Researcher: The target is a transcription factor zinc-finger domain-containing protein from Stenotrophomonas: MICPRCEQGEVLKAQVKERGVQIFVCDECDAVWFSFAAIGVSPFRDLERYLEEISVAPSWESISVDRHE

The starting antibody Fv is: VH: QVQLVQSGAEVKKPGSSVKVSCKASGGSFRNSAISWVRQAPGQGLEWMGGIVVRFGTTNYAQKFQGRVTITADESTSTAYMELSSLRSEDTAVYYCARRFIGLLALRLGVKKRGFIWGQGTTVTVSS VL: QSALTQPASVSASPGQSITISCTGTSSDIGDDNTVSWYQQHPGKAPKLLIFDDSKRRSGVSHRFSGSKSGNTASLTISGLQAEDEADYYCASSLSDTEQVFGTGTKVTVL

Co-folded model of the target and the binder:
């Protein structure tokens, strides 16, 4: 699915490793949503800010992406 | 909404300087690569330089090296381009343009996306 | 600073298809450089249509398609409409911020 906020990135299903929280995240602009139905032009948070708010290191290593072919 | 809003039109004398602002909204500003491009009347697009906000790293076109300074202020989500020693041939519309380089983009590579442009700032240098 | 070569103008009647070429050196357009296409109406900022050689920005009509082969990128506009009358620029991304632009193509709808 193409990200509705930046109109270019792909929205990926991912997990925050330390918390086991499932998120949907844009691979370009870092927009974060918590469900497929919530994906829209107004994300919940940007990834780095979200990770900081839950006291997780703001690094791509904190995220596990569920991309399979 | 991802949007860039630039400062208003300017009229300058030869030899002076101009500083154009570019306020970004939508997404984290530090996840931005900001590029500055100008377009003289009836002419094509000319890349001037840019900044990767997260790292503060700048790159300038050789033609403008020494005359252009690009900066970014994370506290106001605003990028700036300053052009000094203005001449009549610097009369143009100056655009800022943005692409994202978020945390996942850093992992996946950053060359695959295009830019979203501000509305432009007309700078007129009158002799 | 070098520029990518585009035809200066292209014209066609409504409903027809046109293709705009964009040619550069191997260092400007190659396997490691992605090409974007921008539409610019008079007095307006460029609008991104195509990125990553062939991907449409969300909300851009499927009448626009892009491709790249060798050192040449192409933009095709099918089903030409009056609102497609504009200037079109290709751009190759050389770094996170650096772009090299094409010379621009004026599209006229007859």

How does it sit?

Modeller: Heavy CDR3 lies along target residues 27 to 30, heavy CDR1 and CDR2 reach target Glu48, and the light chain meets target Glu7 and Gln8. Every structure and binding verdict here is computed, not measured. Numbering runs sequentially along each chain, and residues not marked heavy or light are the target's.

Researcher: Heavy Gly102 makes a backbone hydrogen bond with Glu28, and light Phe51 rests against Gln8. Would tyrosine and leucine in their respective places disrupt binding?

Modeller: Yes, predicted binding is severely disrupted. No reliable pose emerges, and the mutations' effects cannot be separated.

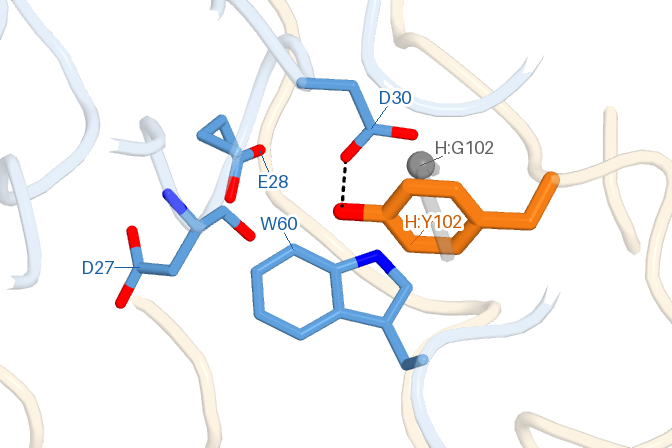
Tyrosine (orange) in place of heavy Gly102 (gray), with target Asp27, Glu28, Asp30 and Trp60 in blue. Throughout, dashed lines are the polar contacts of just the one model drawn; a bond that most other predictions lack is treated as absent in the text.

Researcher: Heavy Asn31 hydrogen-bonds to Asp30. Should phenylalanine in its place be avoided?

Modeller: Yes, predicted binding drops. The ring meets Glu48 but cannot replace that bond, and other polar links to Asp46, Glu48 and Glu28 disappear, probably adding to the cost.

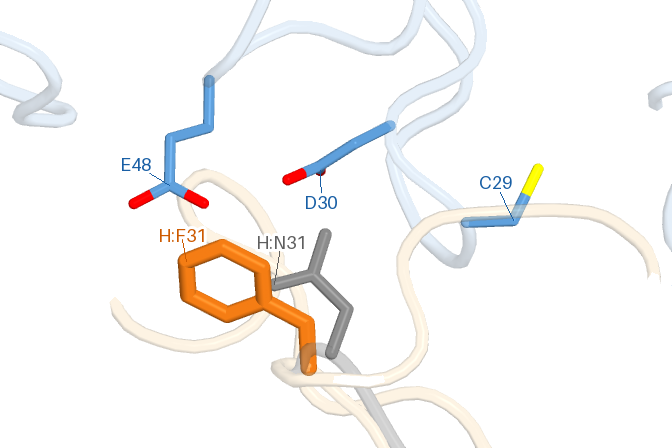
Phenylalanine in place of heavy Asn31, with target Cys29, Asp30 and Glu48.

Researcher: Heavy Leu104 touches Val25 and Asp27. Tell me whether valine in its place binds better or worse.

Modeller: Better, by prediction, so this variant becomes the current lead. Valine keeps both contacts and adds a backbone hydrogen bond to Asp30, while heavy Arg107 reaches Ile63. The shorter side chain may let the loop settle closer.

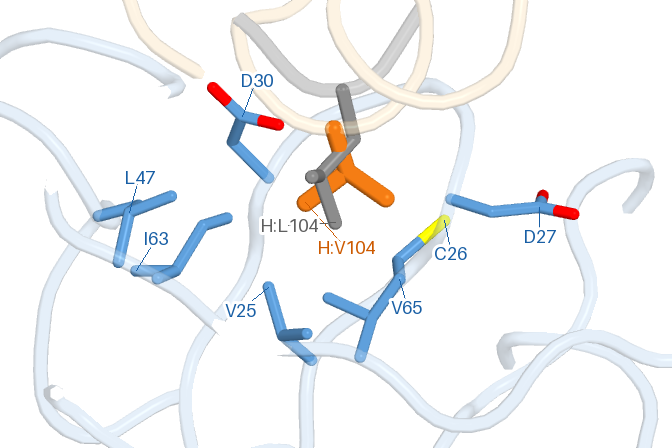
Valine in place of heavy Leu104, with target Val25, Asp27 and Asp30.

Researcher: Heavy Ser28 hydrogen-bonds to Asp46, as heavy Asn31 does to Asp30. Would leucine and phenylalanine in their respective places disrupt binding?

Modeller: Yes, modelled binding falls sharply. Leucine lies against Asp46 and phenylalanine against Glu48, without those bonds. Greasy side chains probably suit this acidic patch poorly.

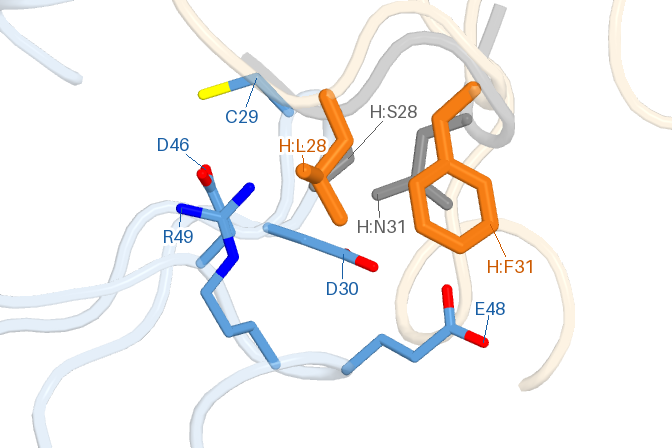
Leucine and phenylalanine in place of heavy Ser28 and heavy Asn31, with target Asp30, Asp46 and Glu48.

Researcher: Heavy Lys111 forms a salt bridge with Asp27. Should phenylalanine in its place be avoided?

Modeller: Yes, computed binding drops. The ring finds no stable partner, so the lost charge pair is the likely cause.

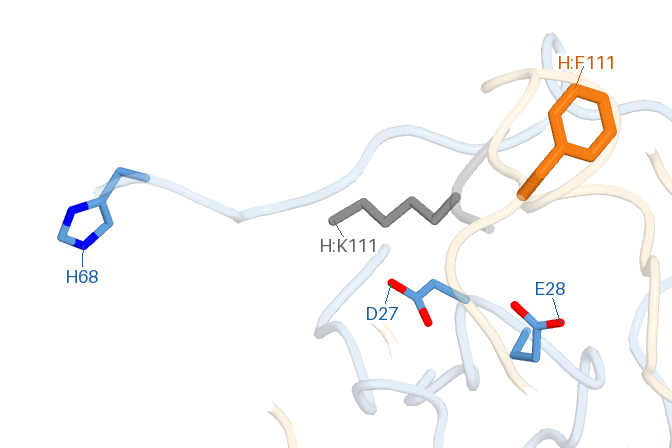
Phenylalanine in place of heavy Lys111, with target Asp27 and Glu28.

Researcher: Does leucine in place of heavy Gly102, the backbone partner of Glu28, bind better or worse than the current lead?

Modeller: Far worse in the prediction, with no dependable pose. The loop may need glycine's small size or unusual backbone angles here.

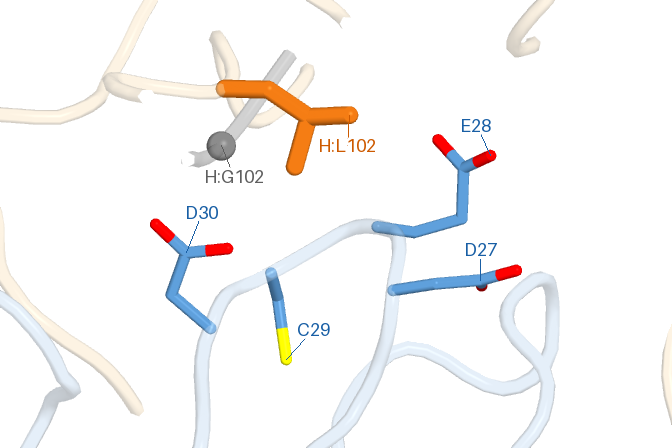
Leucine in place of heavy Gly102, with target Asp27 through Asp30.

Researcher: Light Arg57, in CDR2, lies against Glu7 in a salt bridge. Would lysine in its place disrupt binding?

Modeller: No, it enhances predicted binding and joins the current lead. Lysine keeps the same interactions, so the contacts don't explain the gain.

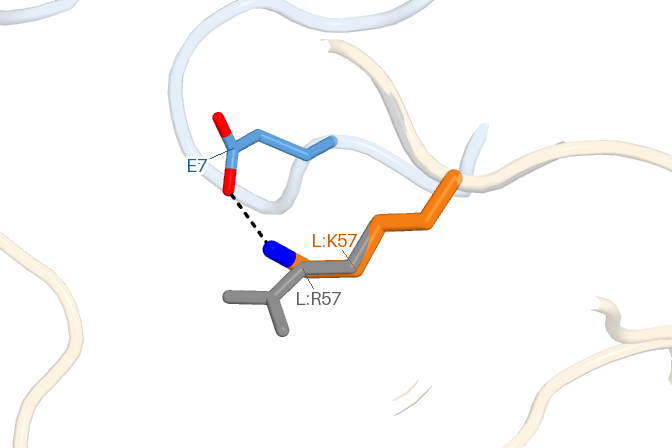
Lysine in place of light Arg57, with target Glu7.

Researcher: Heavy Gly27 grazes Arg5 and Asp46, and the backbone of heavy Gly114 bonds to Gln8. Should serine and leucine in their respective places be avoided?

Modeller: Yes, together they lower expected binding. Serine's backbone bonds to Arg5, while leucine trades its bond to Gln8 for packing. Light Leu48 and light Phe51 lose Gln8, perhaps crowded out.

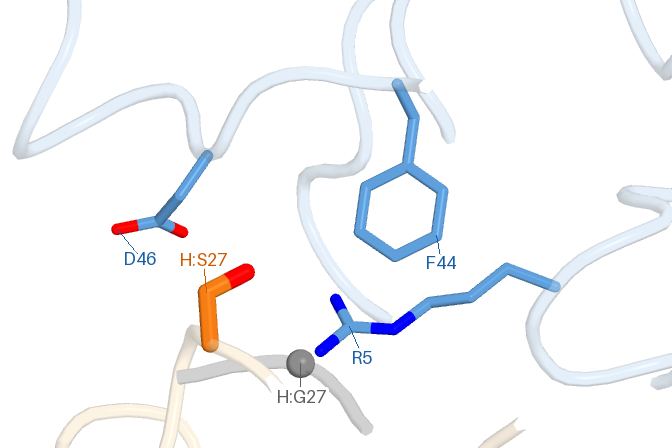
Serine in place of heavy Gly27, with target Arg5 and Asp46.

Researcher: Heavy Gly26 brushes Arg5. Heavy Leu103 bonds to Asp30 through its backbone and touches Leu47, Glu48, Ser59 and Trp60. With leucine and methionine in their respective places, is binding better or worse?

Modeller: Worse, as modelled. The new leucine meets Arg5, which heavy Val2 loses, and methionine exchanges Trp60 for Pro58. Either shift could be responsible.

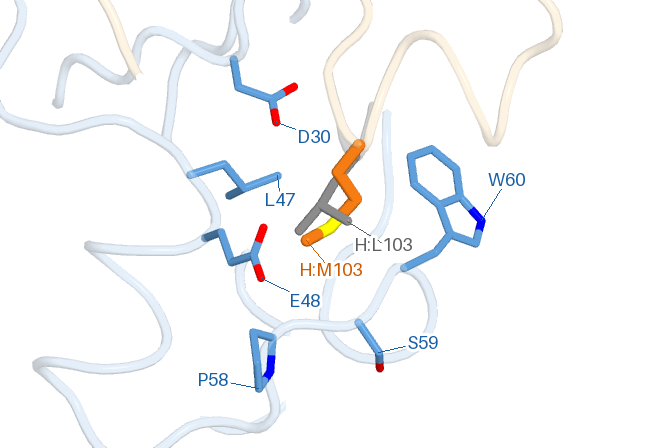
Methionine in place of heavy Leu103, with target Leu47, Glu48, Pro58 and Trp60.

Researcher: Heavy Val104 contacts Val25, Asp27 and Asp30. Would asparagine in its place disrupt binding?

Modeller: Yes, predicted binding weakens. Asparagine bonds to Asp27's backbone and touches Trp60, but heavy Gly102 and heavy Ala105 lose their backbone bonds. A polar group may pull the loop out of register.

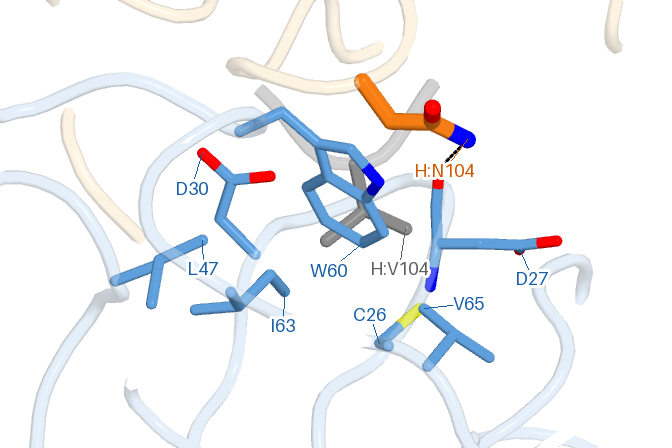
Asparagine in place of heavy Val104, with target Asp27, Asp30 and Trp60.

Researcher: Heavy Arg107 touches Trp60, bonds to Ile63's backbone and sits near Lys17. Should leucine in its place be avoided when paired with phenylalanine in place of heavy Val104, beside Val25?

Modeller: Yes, computed binding drops steeply. Phenylalanine adds Leu12, Trp60 and Val65 to its contacts, while leucine keeps only Trp60. The ring may be too bulky, or the lost bond may matter.

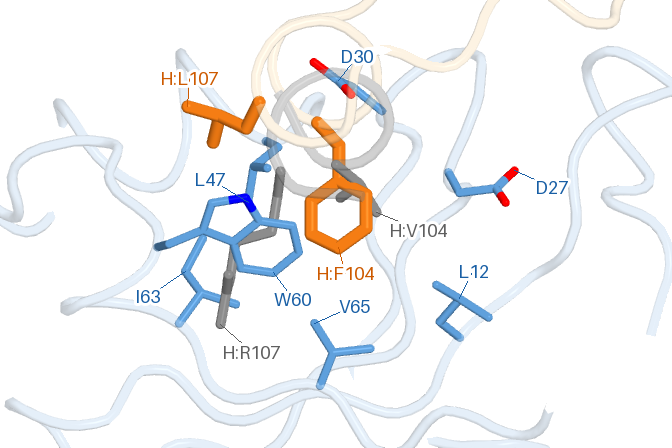
Phenylalanine and leucine in place of heavy Val104 and heavy Arg107, with target Leu12, Trp60 and Ile63.

Researcher: Take tryptophan in place of that same heavy Arg107, plus asparagine in place of heavy Val110, which skims Glu28. Is binding better or worse?

Modeller: Better, by prediction, and both enter the current lead. Tryptophan spreads over Leu47, Pro58, Ser59, Trp60 and Ile63, partly taking over from heavy Leu103, while asparagine has no lasting contact. Covering this largely hydrophobic patch and removing a positive charge near Lys17 plausibly help, though neither mutation is tested alone.

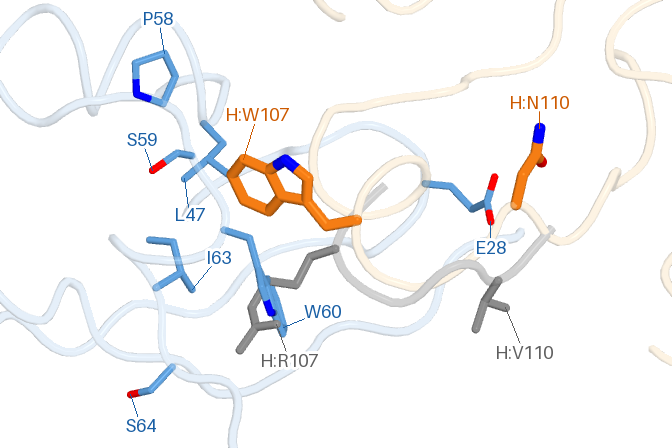
Tryptophan and asparagine in place of heavy Arg107 and heavy Val110, with target Glu28, Leu47, Trp60 and Ile63.

Researcher: Heavy Gly27 lightly touches Arg5 and Asp46, and heavy Gly114 bonds to Gln8. Would leucine and tyrosine in their respective places disrupt binding?

Modeller: Yes, modelled binding declines. Leucine meets Arg5, and tyrosine keeps the bond while leaning on Gln8. Light Leu48 and light Phe51 again lose Gln8, suggesting crowding, and heavy Arg113 loses its salt bridge to Asp27.

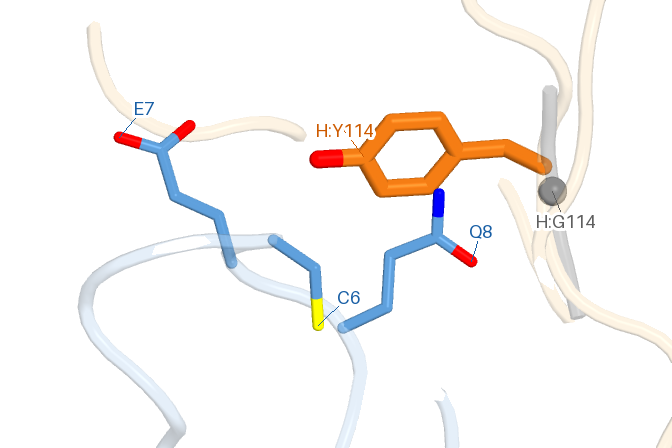
Tyrosine in place of heavy Gly114, with target Cys6, Glu7 and Gln8.

Researcher: Heavy Ile116 hardly reaches Gln8, and light Lys57 pairs with Glu7. Should valine and isoleucine in their respective places be avoided?

Modeller: Not necessarily; the variant is predicted to be neutral, and the current lead stays. Valine has no steady partner. Isoleucine rests against Glu7 and Gln8, perhaps offsetting the lost salt bridge.

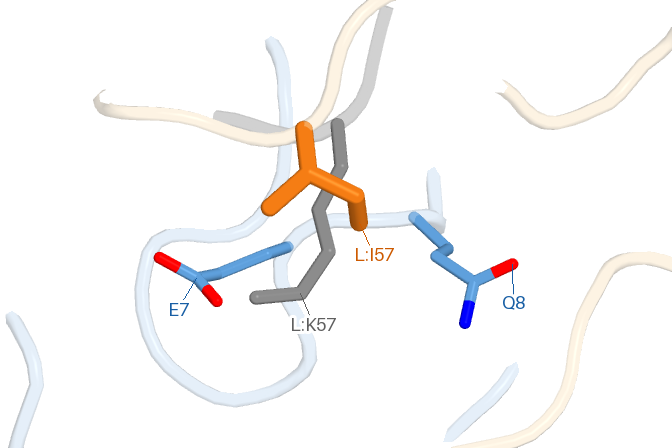
Isoleucine in place of light Lys57, with target Glu7 and Gln8.

Researcher: Heavy Trp107 covers the Trp60 patch, and light Ser58 touches Glu7. Tell me whether proline and histidine in their respective places leave binding better or worse.

Modeller: Much worse, as computed, with no trustworthy pose. Proline removes the broad aromatic surface and may distort the loop, though histidine could contribute.

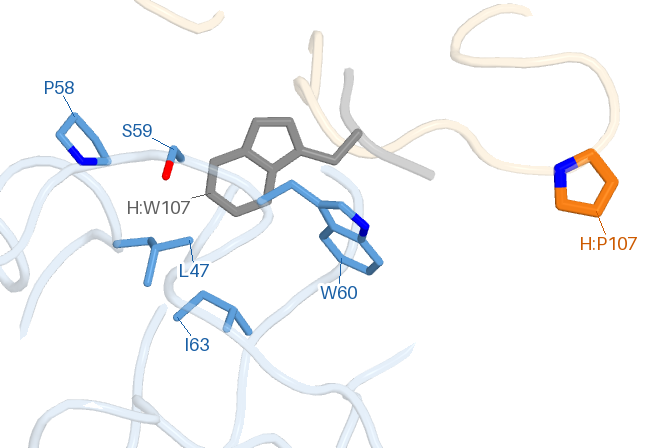
Proline in place of heavy Trp107, overlaid on the earlier pose, with target Leu47, Trp60 and Ile63.

Researcher: In the current lead, heavy Gly102 still bonds to Glu28's backbone. Would leucine in its place disrupt binding here?

Modeller: Yes, predicted binding falls greatly, and no pose is convincing. The intervening mutations apparently leave the need for glycine intact.

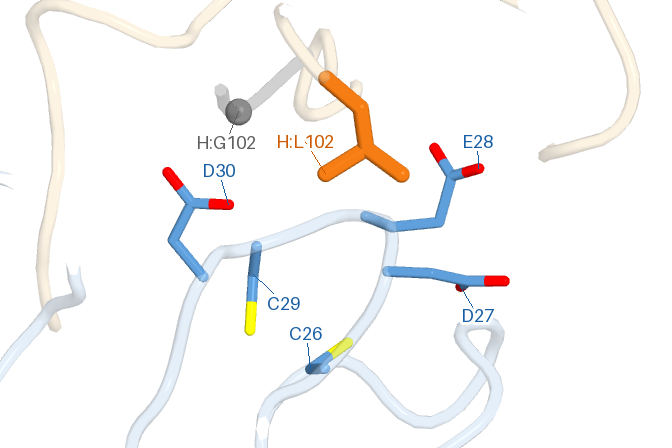
Leucine in place of heavy Gly102, overlaid on the earlier pose, with target Cys26 through Asp30.

Researcher: Heavy Leu103 now contacts Asp30 and Glu48, and light Ser58 meets Glu7. Should tryptophan and threonine in their respective places be avoided?

Modeller: Yes, expected binding drops for the pair. Both keep those contacts, and tryptophan adds Pro58 and Trp60. Heavy Trp107 loses Leu47, Pro58 and Ser59, so the two rings may compete for one patch.

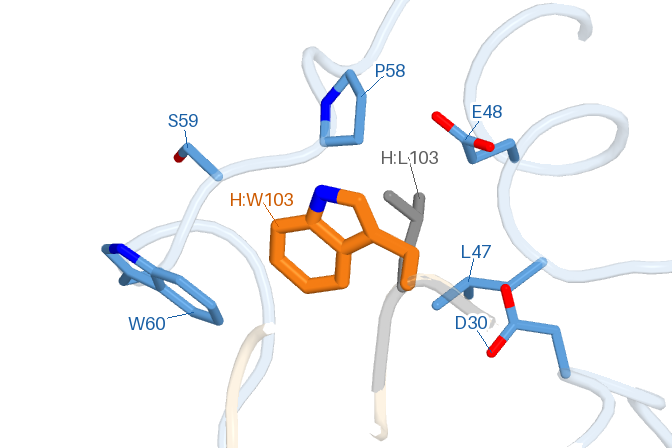
Tryptophan in place of heavy Leu103, with target Glu48, Pro58 and Trp60.

Researcher: Which design is best overall?

Modeller: The one carrying heavy Val104, heavy Trp107, heavy Asn110 and light Lys57. It has a confidently modelled interface and is predicted to bind far better than the start: VH: QVQLVQSGAEVKKPGSSVKVSCKASGGSFRNSAISWVRQAPGQGLEWMGGIVVRFGTTNYAQKFQGRVTITADESTSTAYMELSSLRSEDTAVYYCARRFIGLVALWLGNKKRGFIWGQGTTVTVSS VL: QSALTQPASVSASPGQSITISCTGTSSDIGDDNTVSWYQQHPGKAPKLLIFDDSKRKSGVSHRFSGSKSGNTASLTISGLQAEDEADYYCASSLSDTEQVFGTGTKVTVL

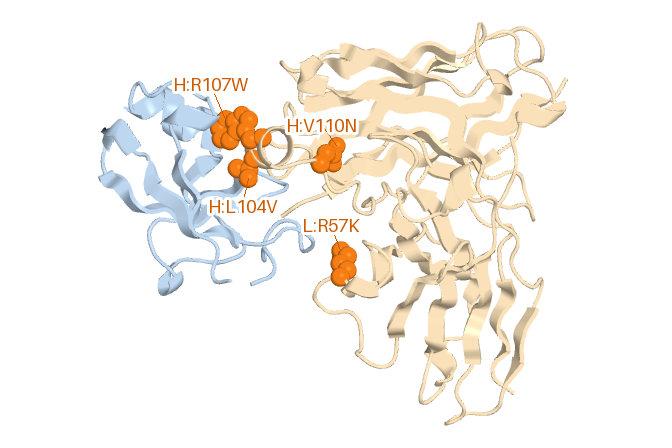
The final complex, with the target pale blue, the binder pale orange and changed side chains as orange spheres.

Researcher: What does this target want from a binder?

Modeller: The predictions favor a heavy CDR3 whose backbone bonds along Asp27 to Asp30, with glycine at heavy 102, leucine at heavy 103 and compact, nonpolar valine at heavy 104. A broad aromatic at heavy 107 appears to suit the Trp60 patch. The acidic surface favors hydrogen-bonding side chains at heavy 28 and 31 and positive charges such as heavy Lys111 and heavy Arg113. At light 57, lysine is preferred to arginine, though its charge may be dispensable.

They disfavor bulk at heavy 102, asparagine at heavy 104, and phenylalanine at heavy 31 or 111. Paired mutations also caution against large rings at heavy 103 or 104, proline at heavy 107, and bulk at heavy 114, where glycine seems to leave Gln8 open to the light chain.